The target was a MIP18 family-like domain-containing protein from Bacilli.

Target sequence: MRVVTEEQVRTVLMDVLDPEIQIDIVNLGMVYGIDIQDGGKRVKVTVTLTTMGCPLFDDIKEQIIEKVSELEGVEEVDVELTFDPPWDKEMMSEEAKLVFKYLF

Starting nanobody, numbered sequentially along the chain: EVQLVESGGGLVQPGGSLRLSCAASGFTDSILLAGWFRQAPGQEREFVALILWDTGGTDYSDSAKGRFTISRDNAKNTVYLQMNSLKPEDTGVYFCAAIALRIVGGRKRIGFYWGQGTQVTVSS

Co-folded model of the target and the binder:
């Protein structure tokens, strides 16, 4: 049985959407860290909230837990919220920046 | 499912031209924006050009302005990059990208799609 990888976790986090923006939290630069613990049984995801109006951390947390728990071997998912450093639009992927520059 | 397929890359001498094509297939949602990025070995992927699907509005990186022209054919869901006055520093893998609306479970989300890339080499 293979241990879950950070890459696998990051991939499923691309299905976790900011509820107001409808862009995934990876492209939004909201994922500050992924920590694989206890031989892959525990995953800690550190996230922030955007200043662009994501008031519902509980919704994002629920999505993270749901998606990461679907990975084989994962038994516990911990979601940590931080604002250090504060989120900045420059943390977004280049493609997400295009959405804000040209489509919003 | 949307697939983006690039073509038109190759080897060209400095000062030459190439025309890249990117065909979008399997698309059932609305393309909002399409564009080109490039990546040289050991470098981060960088923006080259984009086109807004509904208006035809375009924008270019500083390195592409005046030399490259992006266009689209809405009927064929195809985006093009005409590259003129090519320089060795333009060498890299060129990726087509699209931003589209998808409907998943009755809900709209923004999707990001990438082609596999086409090699452009500018060398004497």

All structures and changes in binding were predicted computationally, and none was confirmed by measurement.

## Design 1: I110->V and F112->H

The form carrying I110->V and F112->H in CDR3 was predicted to perform far worse than the starting baseline. I110 had packed against target I23, V99 and F104, and F112 against target I23, N27, E95, A96 and V99. The variant could not be placed reliably, possibly because it offered less hydrophobic surface, although the two effects were not separated.

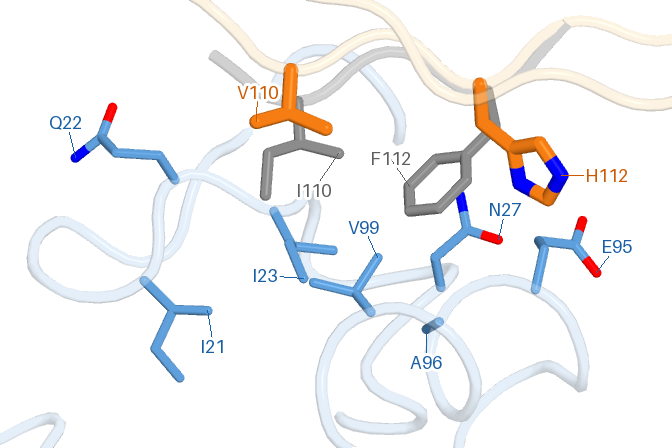
I110->V and F112->H overlaid on the baseline pose near target Q22, I23, E95 and V99, with old side chains gray, new ones orange and target residues blue. Each close-up shows one of several predicted models, with close polar atoms joined by dashes; a bond that most other predictions lack is treated as absent in the text.

## Design 2: L101->K

L101->K, when placed in the baseline, favorably shifted predicted binding and was carried forward. Neither residue at this CDR3 position touched the target consistently, and framework R45 lost its salt bridge to target E95, so the contacts did not explain the gain.

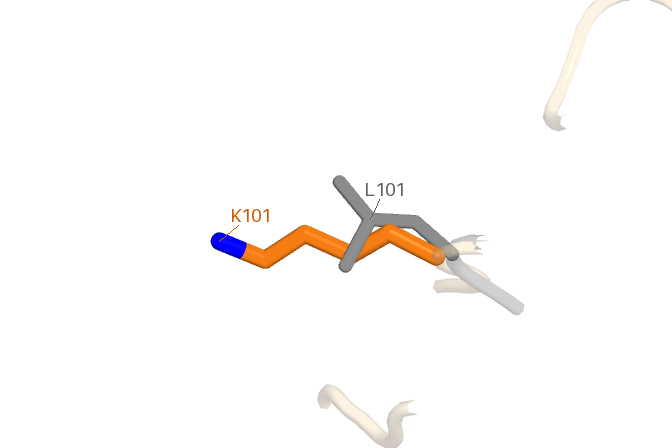
L101->K, with no target residue near enough to be drawn.

## Design 3: I99->V

When I99->V was applied, binding was predicted to weaken. Both side chains at this CDR3 position rested against target V99, but valine is one carbon smaller and probably filled the space less completely.

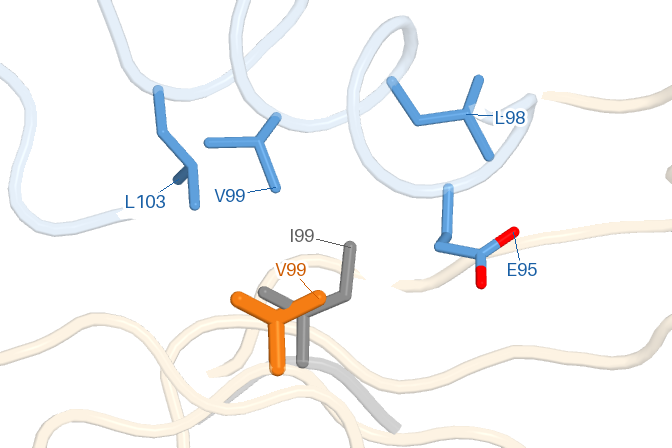
I99->V beside target E95, L98, V99 and L103.

## Design 4: I110->E

With I110->E introduced, the computed affinity fell sharply. I110 had packed against target I23 and formed a backbone-to-backbone hydrogen bond with target Q22, whereas the glutamate variant had no dependable binding mode. Burying a charge against this nonpolar surface was probably costly.

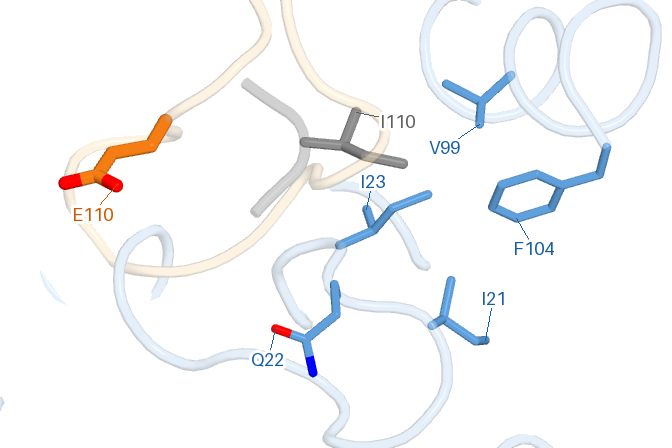
I110->E overlaid on the baseline pose near target Q22, I23, V99 and F104.

## Design 5: V104->R

Engineering V104->R into CDR3 made the binder a looser predicted partner. Valine had made no persistent contact, while arginine formed a salt bridge with target D15. The added contact did not account for the decline, although competition with binder R109 for the same aspartate was one possibility.

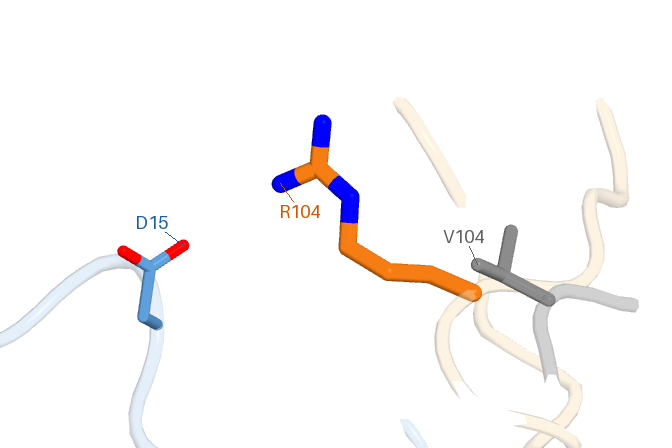
V104->R beside target D15.

## Design 6: L32->Y

The L32->Y form was predicted to bind less well than the baseline. Both residues at this CDR1 position lay against target L103, so no contact was lost, but the rigid aromatic ring may have fitted less comfortably.

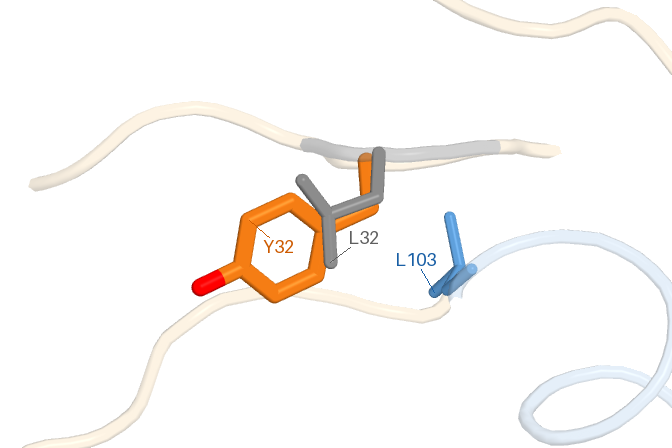
L32->Y beside target L103.

## Design 7: S30->G

S30->G left predicted binding about where it was and was not retained. Neither serine nor glycine at this CDR1 position engaged the target steadily, consistent with a site outside the interface.

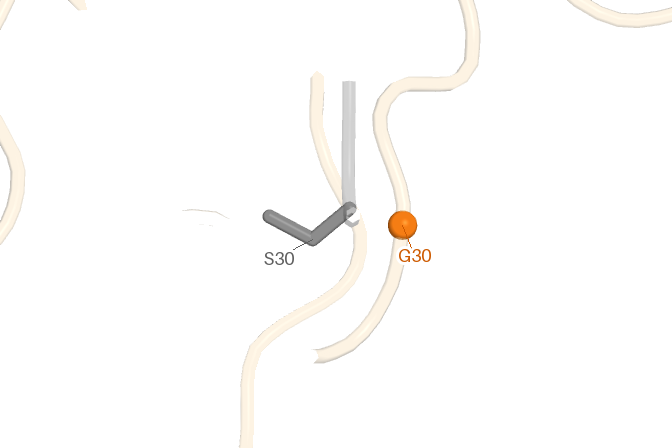
S30->G, with no target residue near enough to be drawn.

## Design 8: L32->K

When L32->K was applied, modelled binding strengthened, and the substitution joined L101->K in the baseline. Lysine packed against target L103, as leucine and tyrosine had, so the contacts did not distinguish them. Its flexible chain may have preserved nonpolar packing while leaving the charged tip in solvent.

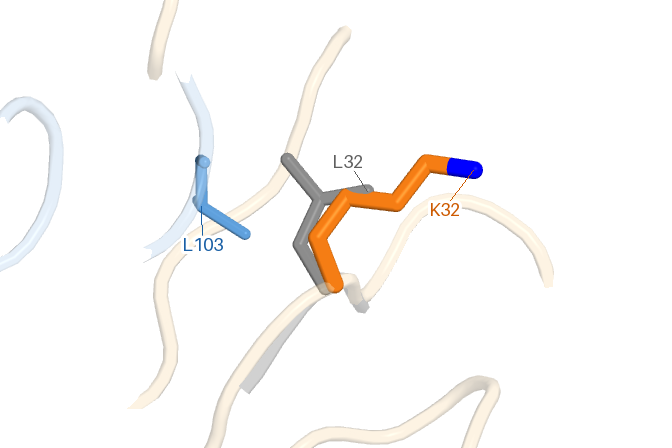
L32->K beside target L103.

## Design 9: L50->W

With L50->W introduced in CDR2, predicted affinity dropped steeply. Leucine had sat against L98 and Y102 on a target helix, and the variant yielded no reliable complex. The much larger indole ring probably could not fit this space.

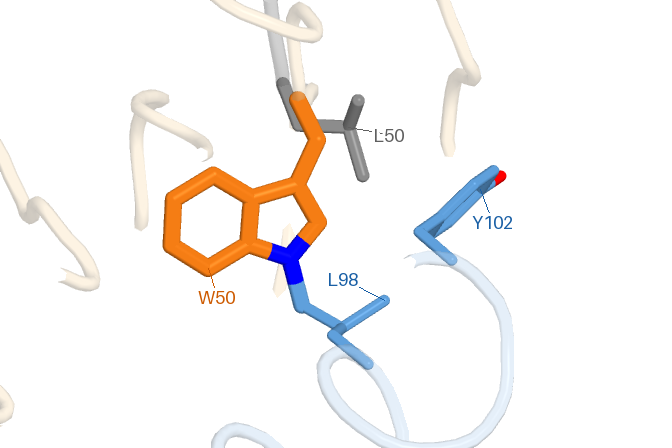
L50->W beside target L98 and Y102.

## Design 10: R109->Y

Building R109->Y into CDR3 gave a looser partner in the model. Arginine had formed salt bridges with target D15 and D24, hydrogen-bonded to the target M14 backbone and packed against target L17. Tyrosine only grazed target L17 and Q22, and binder R107 lost its hydrogen bond to target Q63. A neutral ring apparently could not replace the charged network.

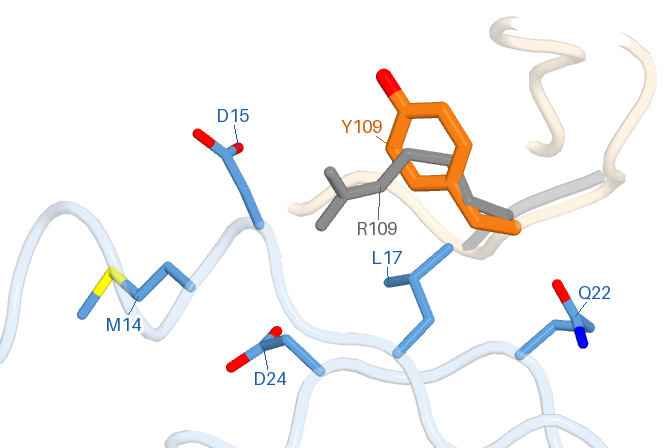
R109->Y among target M14, D15, L17, Q22 and D24.

## Design 11: F112->R

The F112->R form performed far worse than the baseline in the predictions. Phenylalanine had spanned target I23 and N27 on one side and target E95, A96 and V99 on the other. With arginine, no convincing pose emerged, suggesting that this site needed a nonpolar ring despite the nearby glutamate.

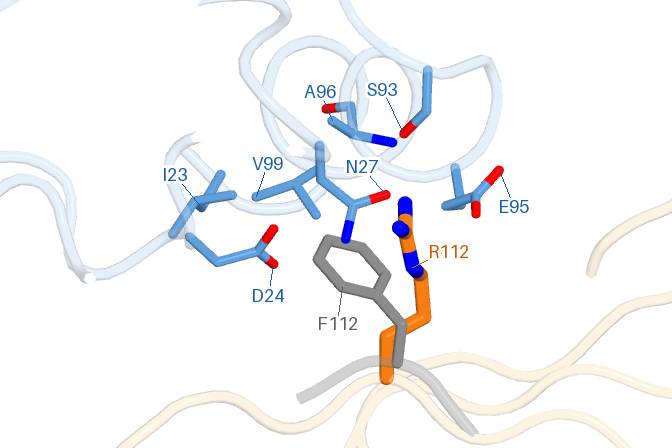
F112->R overlaid on the baseline pose near target I23, N27, E95, A96 and V99.

## Design 12: I110->T

I110->T shifted predicted binding very unfavorably. Isoleucine had contacted target I23 and V99 alongside its backbone bond to target Q22, but the variant could not be positioned with confidence. Threonine keeps the branched shape while being smaller and polar, which pointed to a need for hydrophobic bulk.

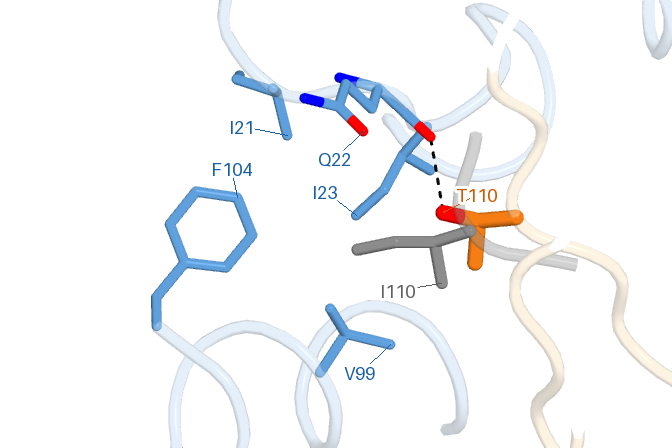
I110->T beside target Q22, I23, V99 and F104.

## Design 13: L33->I and W53->T

When L33->I and W53->T were applied together, binding was predicted to strengthen, and both entered the baseline. In CDR1, L33 had touched target Y102, whereas I33 also reached target L103, as binder K101 now did. Neither residue at CDR2 position 53 made a lasting contact. Fuller packing around target L103 may have helped, but neither substitution could be credited alone.

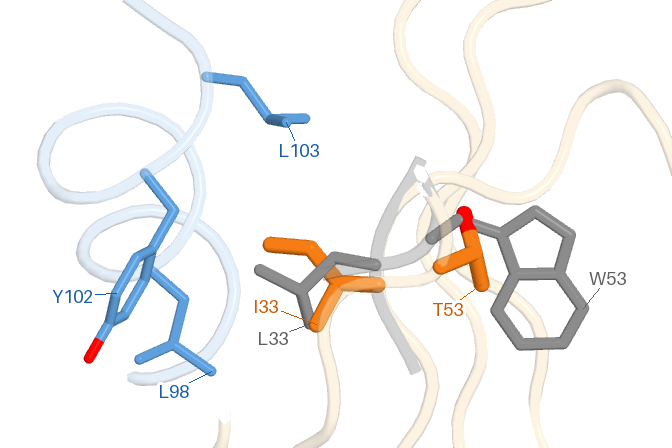
L33->I and W53->T with target L98, Y102 and L103.

## Design 14: I99->W and K108->Q

With I99->W and K108->Q introduced in CDR3, computed affinity fell greatly. I99 had packed against target E95 and V99, while K108 had only brushed target L17 and Q22. No trustworthy pose remained. Crowding by tryptophan was a plausible cause, although it was not tested separately.

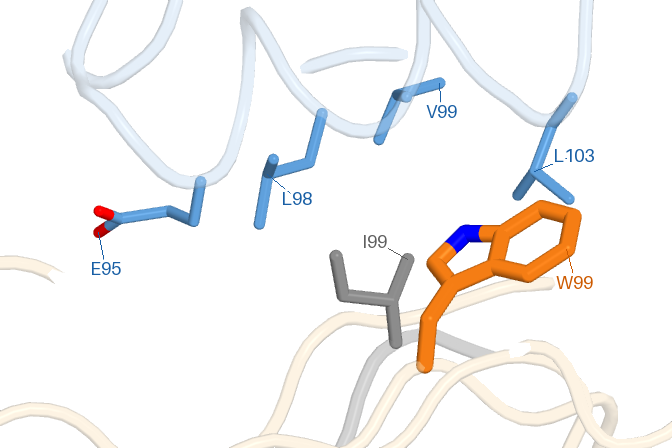
I99->W overlaid on the baseline pose near target E95, L98, V99 and L103.

## Design 15: R109->L

Engineering R109->L into the binder made it a far looser predicted partner. Leucine kept the packing against target L17 but lost the polar bonds to target M14, D15 and D24. Binder R107 also lost its bond to target Q63, while binder I99 gained contact with target L98. As with tyrosine, nonpolar contact seemed a poor replacement for charge pairing.

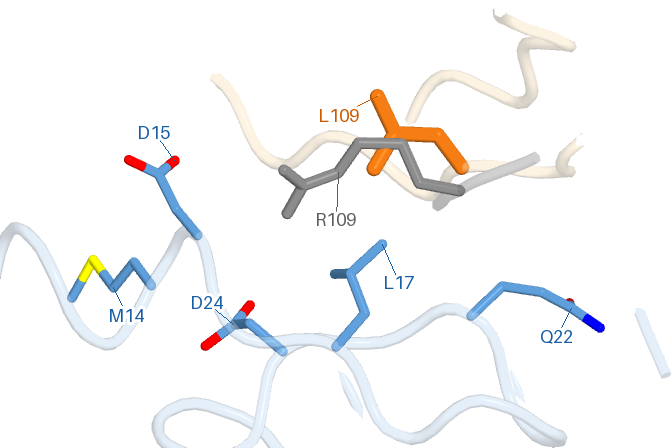
R109->L among target M14, D15, L17, Q22 and D24.

## Design 16: L52->K and R107->W

The form combining L52->K and R107->W was predicted to perform far worse than the baseline. L52 in CDR2 had rested on target Y102, and R107 in CDR3 had hydrogen-bonded to target Q63. The variant had no reliable placement, which could have reflected disruption at either site or both.

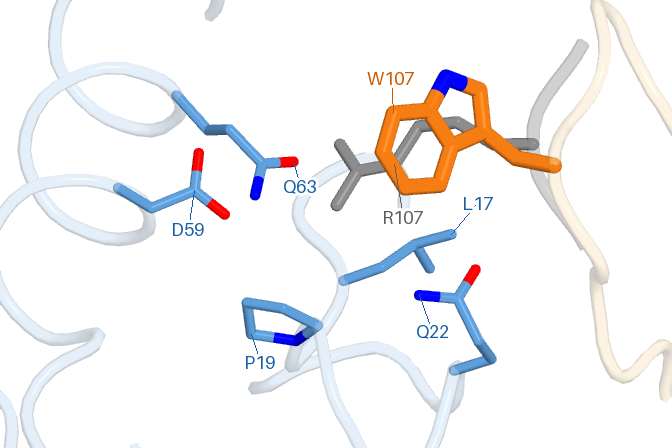
R107->W near target L17, P19, Q22, D59 and Q63.

## Design 17: R107->L

R107->L, placed alone in the baseline, shifted predicted binding unfavorably. Leucine's side chain could not reproduce the hydrogen bond to target Q63 and found no other stable contact, suggesting that this position benefited from a long hydrogen-bond donor.

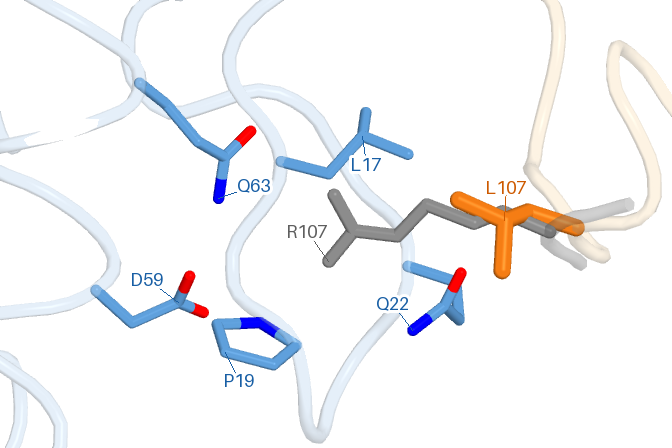
R107->L near target L17, P19, Q22, D59 and Q63.

## Design 18: D59->L and R109->Y

When D59->L and R109->Y were applied, modelled binding weakened severely. Binder D59 in CDR2 had formed a salt bridge with target K101 and both hydrogen-bonded to and packed against target Y102, while R109 had paired with target D15 and D24. No credible complex was obtained. R109->Y alone had been less damaging on an earlier baseline, so losing the aspartate probably added to the harm.

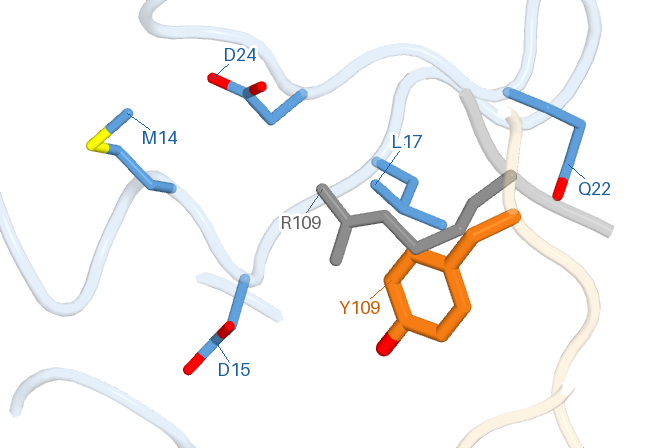
R109->Y among target M14, D15, L17, Q22 and D24.

## Design 19: L52->P

With L52->P introduced, predicted affinity fell steeply. Leucine had lain against target Y102, and the variant lacked a well-defined pose. Proline may have both removed this packing and distorted the CDR2 backbone.

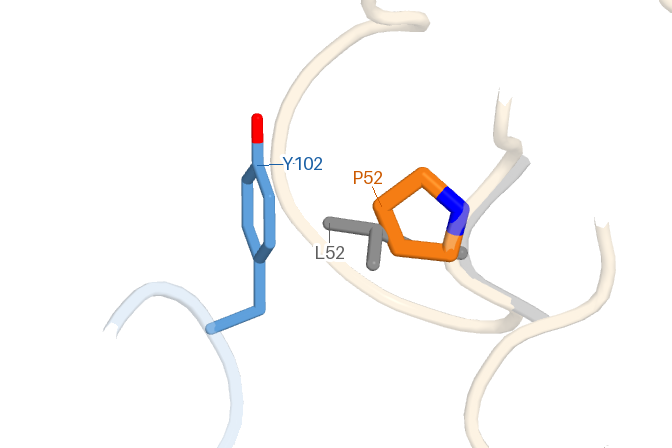
L52->P overlaid on the baseline pose beside target Y102.

## The resulting binder and the target's preferences

The best design overall was design 13, which carried L32->K, L33->I, W53->T and L101->K and was predicted to bind far better than the starting nanobody.

Final sequence: EVQLVESGGGLVQPGGSLRLSCAASGFTDSIKIAGWFRQAPGQEREFVALILTDTGGTDYSDSAKGRFTISRDNAKNTVYLQMNSLKPEDTGVYFCAAIAKRIVGGRKRIGFYWGQGTQVTVSS

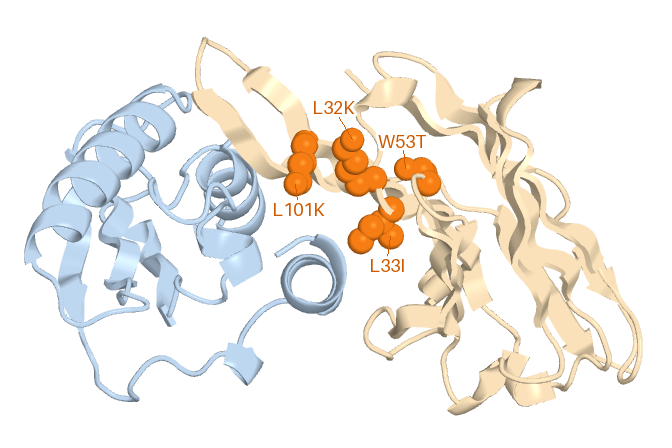
The whole final complex, with the target pale blue, the binder pale orange and side chains that differ from the start as orange spheres.

The predictions favored a hydrophobic center in CDR3, with binder I110 and F112 covering target I23 and V99, and binder I99 meeting target E95 and V99. Beside it, they favored arginine at binder position 109, paired with target D15 and D24, and at 107, reaching target Q63.

Around target L98, Y102 and L103, the preferred binder offered medium-sized aliphatic side chains at 33, 50 and 52, and lysines at 32 and 101. Binder D59 supplied polar bonds to target K101 and Y102. Framework F37, F47 and W114 added aromatic packing around target E95 and L98, although they were never varied.

The predictions disfavored polar or charged residues at binder position 110, arginine at 112, uncharged replacements at 107 or 109, a smaller side chain at 99, large rings at 32 or 50, and proline at 52. They also disfavored arginine at 104 despite its new salt bridge, so an extra contact did not by itself improve predicted binding.